# A nanobody against an Amphi-Trp domain-containing protein

A binder to this site had to fit both helix and strand, covering nonpolar side chains while accommodating the charged and polar groups scattered among them. The target was an Amphi-Trp domain-containing protein from a SAR202 cluster bacterium, and the binder a nanobody of 122 residues. The structures and binding effects described here, however plausible, were computed and not measured.

Target sequence: MNTSDSNEKSKVDSEFQKYSLVGSPFKDQLKELDRLIEKTKSGTNIQIETDQENLIAIAPMKAMQGKLKCSISKSETNNWLLKLKIN

Starting nanobody: QVQLQESGGGSVQAGGSLKLSCAASGRPFSRLTVGWFRQAPGQDREFVATIFRNGGTDYADSVKGRFTISRDNAKNTGYLQMNSLKPEDTAVYYCAADELEDGPPVEYELYWGQGTQVTVSS

A model of the two together, with the target as the first chain:
Amino acid sequence: MNTSDSNEKSKVDSEFQKYSLVGSPFKDQLKELDRLIEKTKSGTNIQIETDQENLIAIAPMKAMQGKLKCSISKSETNNWLLKLKIN
Amino acid sequence: QVQLQESGGGSVQAGGSLKLSCAASGRPFSRLTVGWFRQAPGQDREFVATIFRNGGTDYADSVKGRFTISRDNAKNTGYLQMNSLKPEDTAVYYCAADELEDGPPVEYELYWGQGTQVTVSS
Repeated sequence: MNTSDSNEKSKVDSEFQKYSLVGSPFKDQLKELDRLIEKTKSGTNIQIETDQENLIAIAPMKAMQGKLKCSISKSETNNWLLKLKIN
Repeated sequence: QVQLQESGGGSVQAGGSLKLSCAASGRPFSRLTVGWFRQAPGQDREFVATIFRNGGTDYADSVKGRFTISRDNAKNTGYLQMNSLKPEDTAVYYCAADELEDGPPVEYELYWGQGTQVTVSS
């Protein structure tokens, strides 16, 4: 969805870069989660869609180490959504 | 709800081994994802390892090949076998756990044990 620049107030504060890991092997998803946690620590809000329950189980542990906020919900496609942001 | 108690810490010489235990109560252990963290003086807590409900594992790079996490659901206990210990492994080791929760978006909080000291001398 395209928006004009004049309508994008607080874009940096509210914008999540979206990633989908659905379909990747769990080990690959773990590596990507670690990378995205480092990206979040640099100030980027990150949303991850995953089909792996275990990725969601470990995410709060890894987010806590990085002092990140972590929220978890179900997507419309019945996968998991994980949101990461600086605390 | 969930209480965690670590044991098995102590002092060893470099190259030695220790096995830590994490006893859980309050909820069936089989419902928990269990992890180990450590904290050296003057540093933040550092992720060490996780064992999932299905038995899969993940490790920090600094401990891969030396540490093994395991669980015994019948005994409500998780374990961290630490081999080839180095002075850099000196820390208070904490057991942590979480449970998955369905429903609206929530910020997760971990359950924590009180910690057990591991000291590795050169």

Residues are numbered sequentially along each chain, not by an antibody scheme, and belong to the binder unless marked as the target's. At the outset, CDR2 and the framework lay mainly against the target's helices, while CDR3 reached from helix to strands. Each candidate was made from the running best and compared with it.

1. With T33A in CDR1 and L100V and V106I in CDR3, affinity was predicted to fall sharply. T33 had rested against target A57, L100 against target E53 and I56, and V106 had grazed the strand at target C70 to I72. Shortening the first two may have loosened the fit, but no reliable complex emerged to show it.

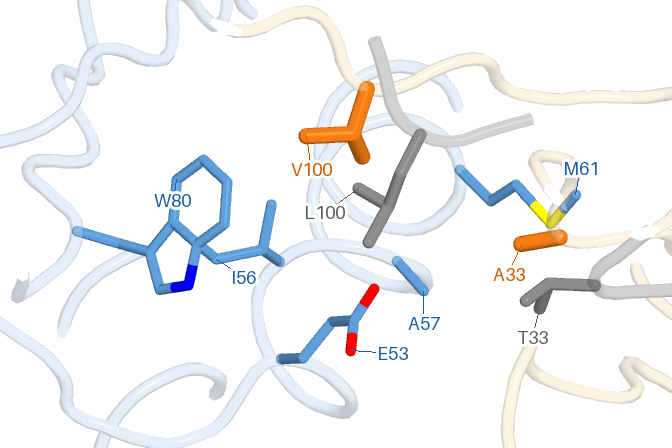
L100V and T33A near target E53, I56 and A57, with old side chains gray, new ones orange and target residues blue, as in all close-ups. Dashes in these pictures mark polar contacts in a single prediction; the discussion ignores those that don't recur across predictions.

2. Relative to the running best, N54H in CDR2 and A97Y in CDR3 made a far poorer binder by prediction. Binder N54 had hydrogen-bonded to target N54, and A97 had just reached target M61. The candidate could not be placed with confidence, so a disturbed hydrogen bond and crowding by the tyrosine both remained conjectures.

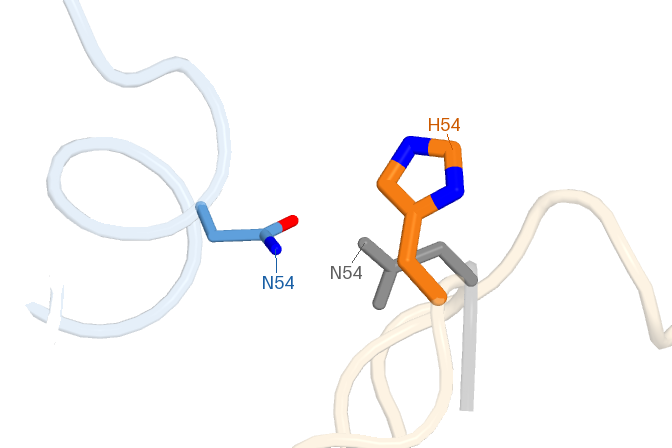
Binder N54H beside target N54.

3. For the candidate carrying L100I and D102V in CDR3, computed affinity was higher. I100 kept the leucine's contact with target I56 and exchanged target E53 for A57 and W80, nonpolar company better suited to a hydrocarbon. D102 had brushed target W80, whereas V102 had no stable partner. Improved packing or removal of a charge could have helped, and both mutations entered the running best.

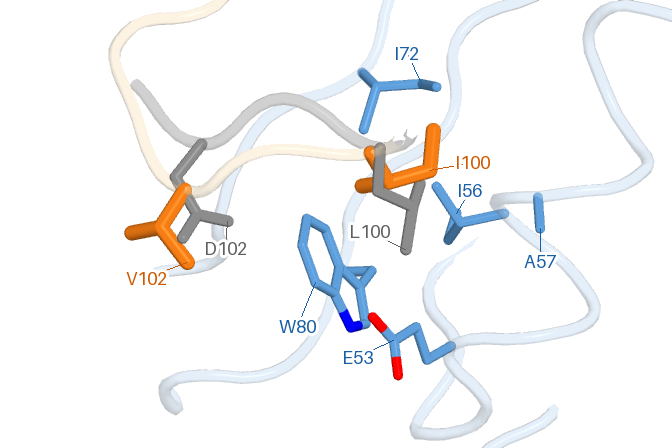
L100I and D102V with target E53, I56, A57 and W80.

4. With F52M in CDR2 and A97V in CDR3, the binder was expected to bind much less tightly. F52 had spanned target F26, N54, A57 and I58, but methionine retained only N54 and A57. Position 97 stayed marginal to target M61. Elsewhere, T50 left target M61 and V106 lost a backbone hydrogen bond to target I72. A flexible chain seemed a poor substitute for a broad ring, although valine may have shared the blame.

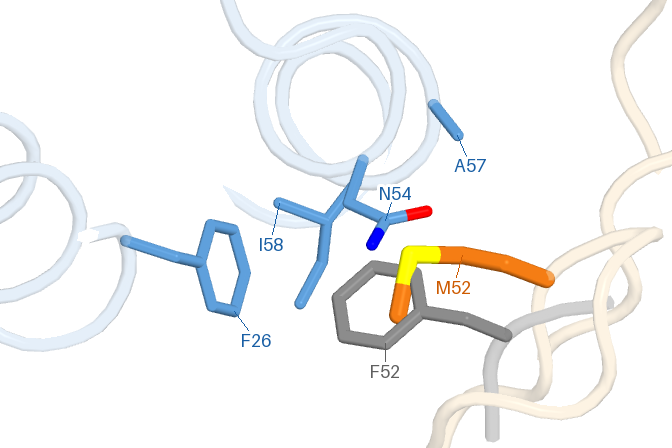
F52M with target F26, N54, A57 and I58.

5. The binder bearing T50F in CDR2 and E107N in CDR3 was predicted to adhere far worse than the running best. T50 had sat against target I58 and M61, while E107 only skimmed target K69 to S71. No dependable pose was found, possibly because a phenyl ring did not fit where threonine met the helix.

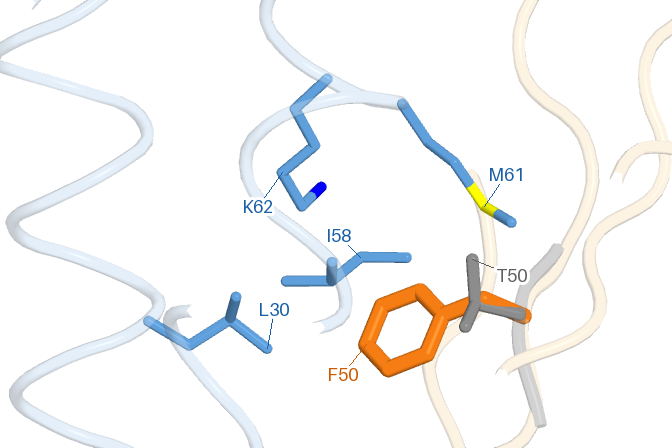
T50F with target L30, I58, M61 and K62.

6. On introducing T33V in CDR1, F52P in CDR2 and E107R in CDR3, modelled affinity decreased. V33 still met target A57 and R107 found no lasting partner, but proline kept only target N54 from the phenylalanine's patch. F47, T50 and D58 also lost helix contacts. New strand contacts from V106 and Y108 may have softened the loss.

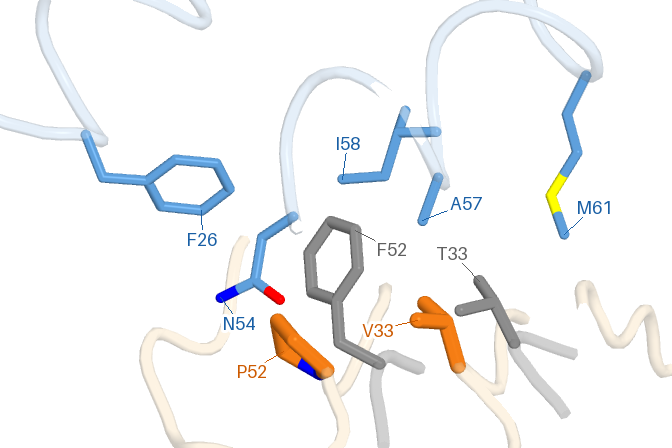
F52P and T33V with target F26, N54, A57 and I58.

7. Against the running best, R53H alone in CDR2 gave a poorer predicted binder. Arginine had formed a salt bridge with target E53, which the shorter, mostly neutral histidine scarcely reached. I100 and V106 also lost contacts, while F47 and E107 gained some. The result suggested that this glutamate wanted a long, positively charged partner.

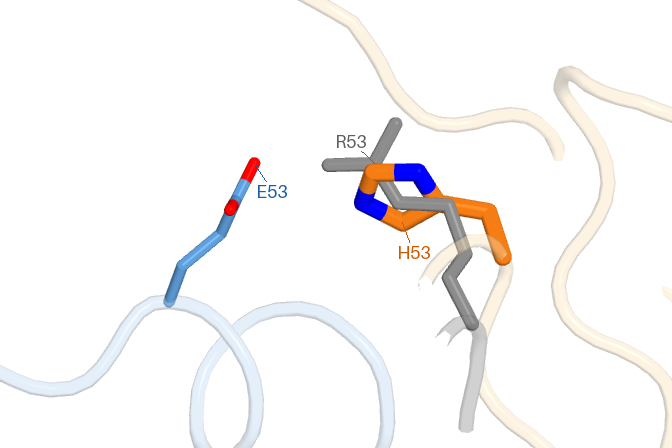
R53H beside target E53.

8. With G35W in CDR1 and I100V in CDR3, calculated affinity was far lower than that of the running best. G35 had lain just within reach of target M61, so an indole there may have clashed. Valine also shortened the side chain that met target I56, A57 and W80. Without a credible pose, neither explanation could be checked.

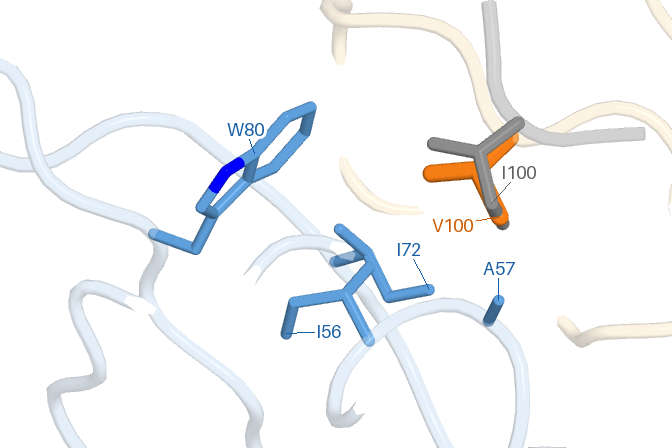
I100V with target I56, A57 and W80.

9. With F52H in CDR2 and E107Q in CDR3, much looser binding was expected. The model settled on no trustworthy arrangement. E107 had been peripheral to the strand, so suspicion fell on position 52, where histidine offered a smaller, more polar ring to target F26, A57 and I58.

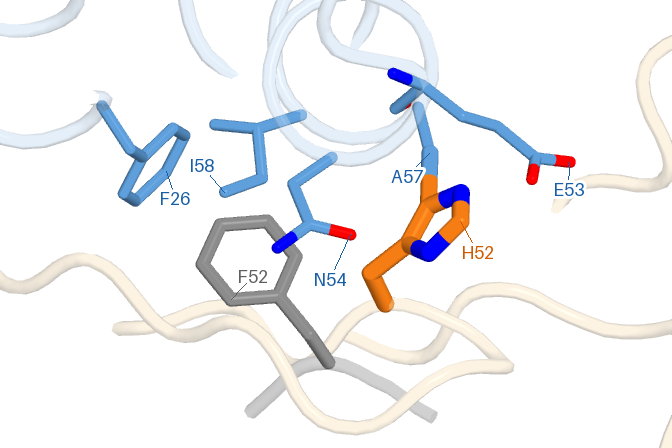
F52H with target F26, N54, A57 and I58.

10. The binder bearing G35T in CDR1, T50F in CDR2 and P105V in CDR3 held the target far less well in the prediction. Its placement was unresolved. The first two mutations added bulk near target M61, and the third replaced a proline that had leaned on target S73 in the starting complex. Crowding was again plausible, though T50F was never tested alone.

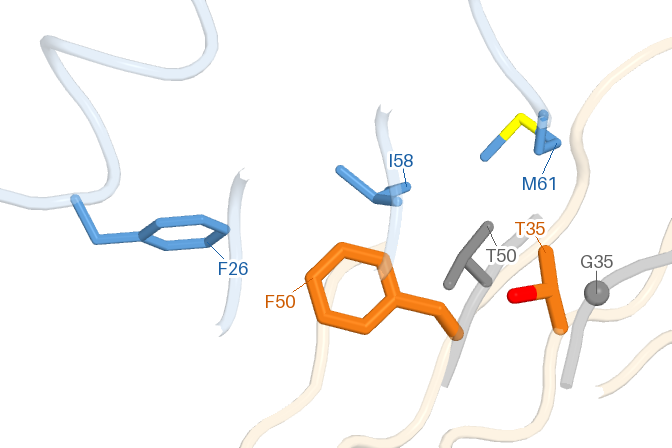
T50F and G35T with target F26, I58 and M61.

11. When D58Y was made in CDR2, predicted affinity increased. Aspartate had touched target L30 and I58 and formed a salt bridge with target K62. Tyrosine kept the former contacts, lay along the lysine and hydrogen-bonded to it. E107 gained target K69, while V106 lost its backbone bond to target I72. Covering nonpolar surface apparently outweighed the ion pair, and D58Y was retained.

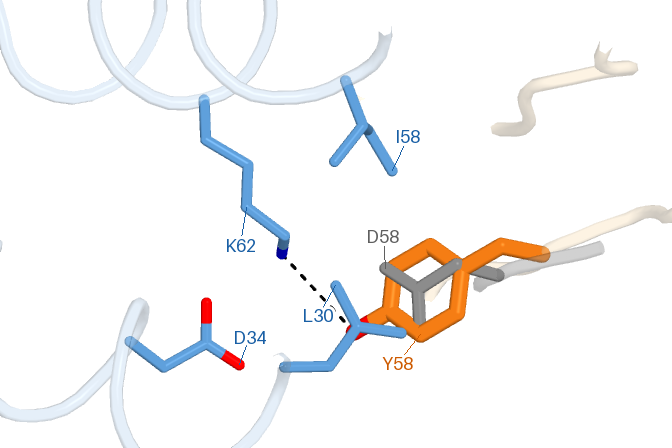
D58Y with target L30, I58 and K62.

12. Relative to the running best, T33S in CDR1, G56D in CDR2 and D98I in CDR3 produced a better binder by computation. D98 had only skirted target A57, P60 and M61, whereas isoleucine nestled against them, matching hydrocarbon to a nonpolar helix face. D56 added a hydrogen bond to target N54, and S33 eased away from target A57. The pose shifted: framework F37 and R45 met target Q65, and F47 traded its hydrogen bond there for contact with target I58. D44 lost its salt bridge to target K67, and T50 left target M61. All three mutations were carried forward, their separate contributions unknown.

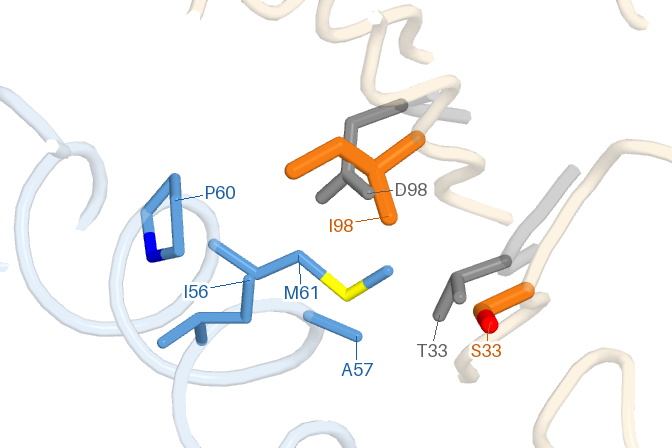
D98I and T33S with target A57, P60 and M61.

13. The candidate with R53F in CDR2 and L110M in CDR3 had lower modelled affinity. Methionine kept the leucine's contacts with target M61 and M64 and added target P60. Phenylalanine, however, gave up the salt bridge and hardly met target E53. Given the result with R53H, the missing ion pair was the likelier cause.

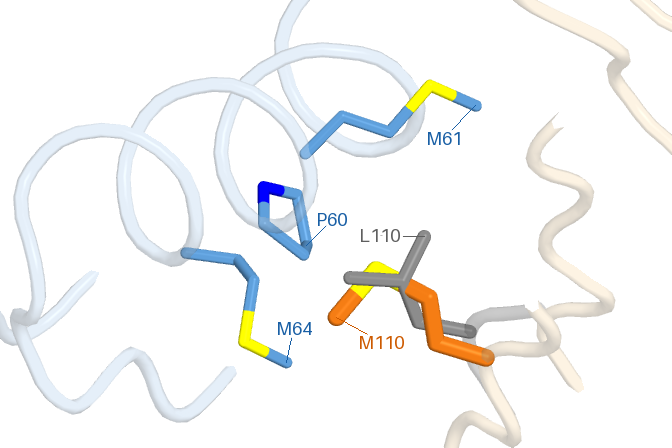
L110M with target P60, M61 and M64.

14. With T50D in CDR2 and Y108L in CDR3, the binder was expected to bind far more weakly. Y108 had bridged helix and strand, touching target P60, C70 and I72 and hydrogen-bonding to the C70 backbone. Leucine kept P60 and I72 but had no hydroxyl to offer. D50 meanwhile brought a charge close to nonpolar target I58 and M61. Either change could have been costly, and contacts also rearranged elsewhere.

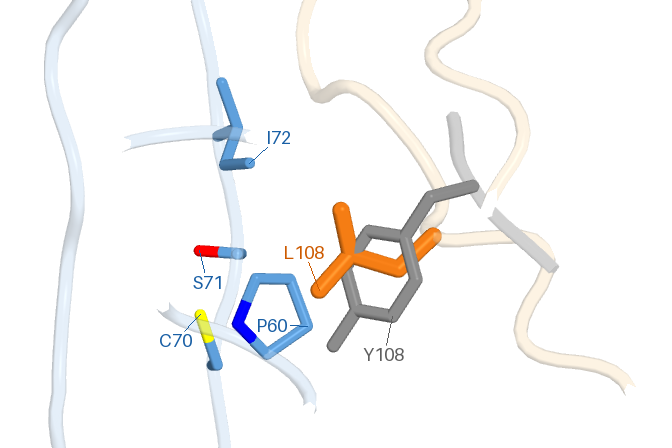
Y108L with target P60, C70 and I72.

15. The binder bearing F29I in CDR1 and I98V in CDR3 was predicted to hold about as well as the running best. Position 29 had no regular partner in either form. V98 lost target A57 but still covered P60 and M61, suggesting that a smaller branched hydrocarbon sufficed. Neither mutation was kept.

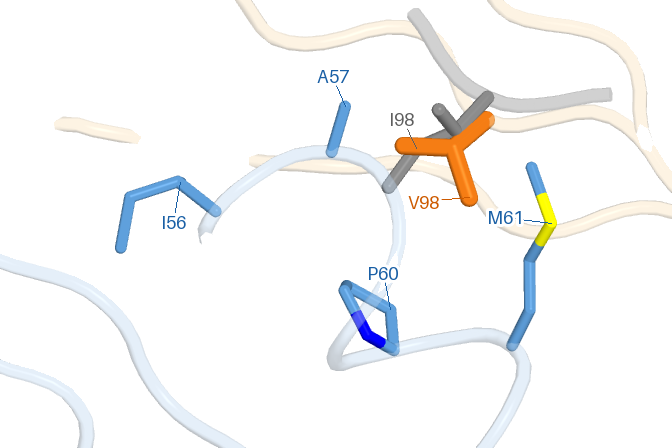
I98V with target A57, P60 and M61.

16. On making S33R in CDR1 and N54L in CDR2, computed affinity dropped steeply. R33 gained a salt bridge to target E53 and pressed against target A57. L54 lost the asparagine's faint contact with target N54, and F37 left target Q65. These contacts did not explain so large a decline.

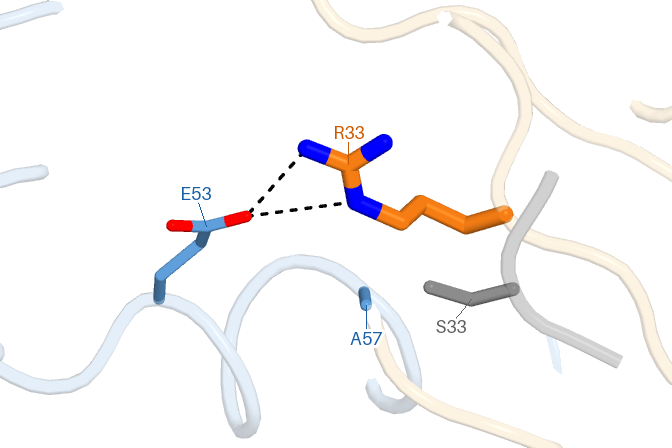
S33R with target E53 and A57.

17. Compared with the running best, L32F in CDR1 and Y58L in CDR2 gave a better predicted binder. By this stage Y58 lay against target F26, K27 and L30. Leucine kept only the nonpolar F26 and L30, and L110 gained target P60. A compact hydrocarbon may have suited this patch, although position 32, with no steady target contact before or after, could have acted through loop shape. Both mutations were adopted.

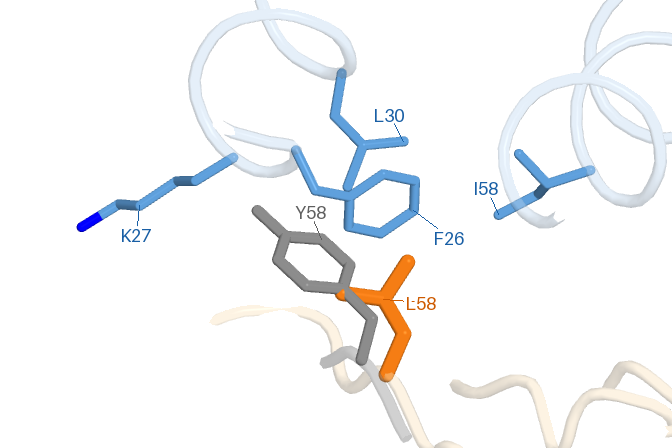
Y58L with target F26, K27 and L30.

18. For P104E in CDR3, calculated affinity was about the same. Neither proline nor glutamate engaged the target consistently, which probably explained the tolerance of a new charge. The running best was unchanged.

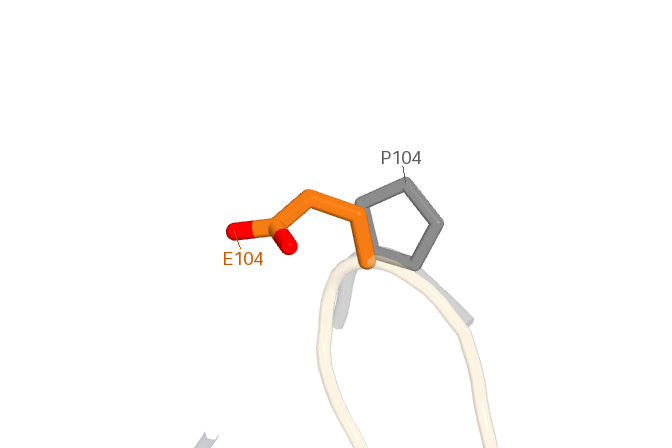
P104E, with no target residue near enough to be drawn.

19. With S33D in CDR1 and F52Y in CDR2, much weaker binding was expected. The pose shifted, and Y52 left the phenylalanine's patch for target P60, M61 and M64, hydrogen-bonding to the P60 backbone. D33 settled against nonpolar target M61, while D56 lost its bond to target N54, Y108 left target C70 and L110 left target P60. The added hydroxyl, the new charge or both may have disfavored the original fit.

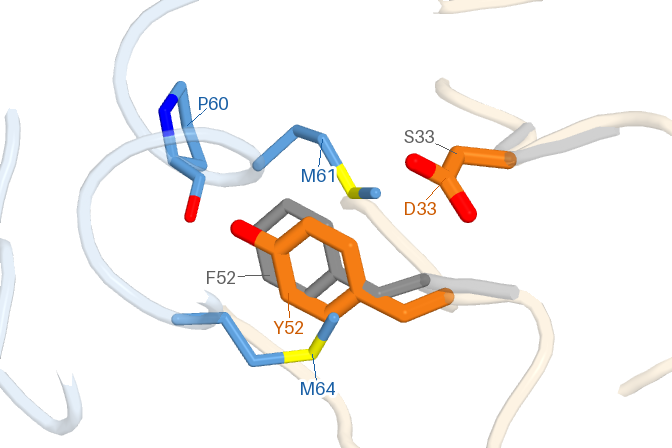
F52Y and S33D with target P60, M61 and M64, the old binder laid onto the new pose.

The best design overall was candidate 17, which differed from the start by L32F, T33S, G56D, D58L, D98I, L100I and D102V. It was predicted to bind far better than the starting nanobody, and its interface was modelled with confidence.

Final nanobody: QVQLQESGGGSVQAGGSLKLSCAASGRPFSRFSVGWFRQAPGQDREFVATIFRNGDTLYADSVKGRFTISRDNAKNTGYLQMNSLKPEDTAVYYCAAIEIEVGPPVEYELYWGQGTQVTVSS

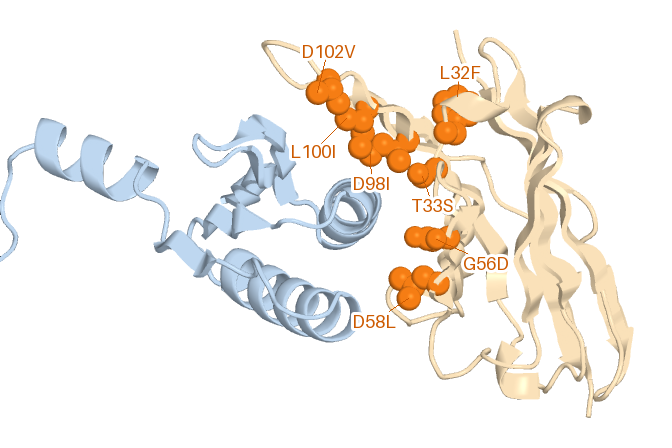
The final complex, with the target pale blue, the binder pale orange and side chains that differ from the start as orange spheres.

The predictions favored continuous nonpolar coverage of the target's helices. Phenylalanine at 52 lay against target F26, A57 and I58, leucine at 58 against target F26 and L30, and isoleucine or valine at 98 against target P60 and M61. I100 covered target I56 and A57, while F37, F47, L110 and W112 extended the coverage along the helix to target Q65. On the strands, V102 and V106 met target W80, with V106 also reaching target I72 and S73.

The favored polar groups each had a specific partner: arginine at 53 for target E53, aspartate at 56 for target N54, and tyrosine at 108 for the backbone of target C70. Changes to avoid, according to the predictions, were loss of R53, any tested replacement of F52 or Y108, valine at 100, added bulk at 35 or 50, and charge at 33 or 50. Only the first of these was tested in isolation, so the others remained inferences from combined mutations.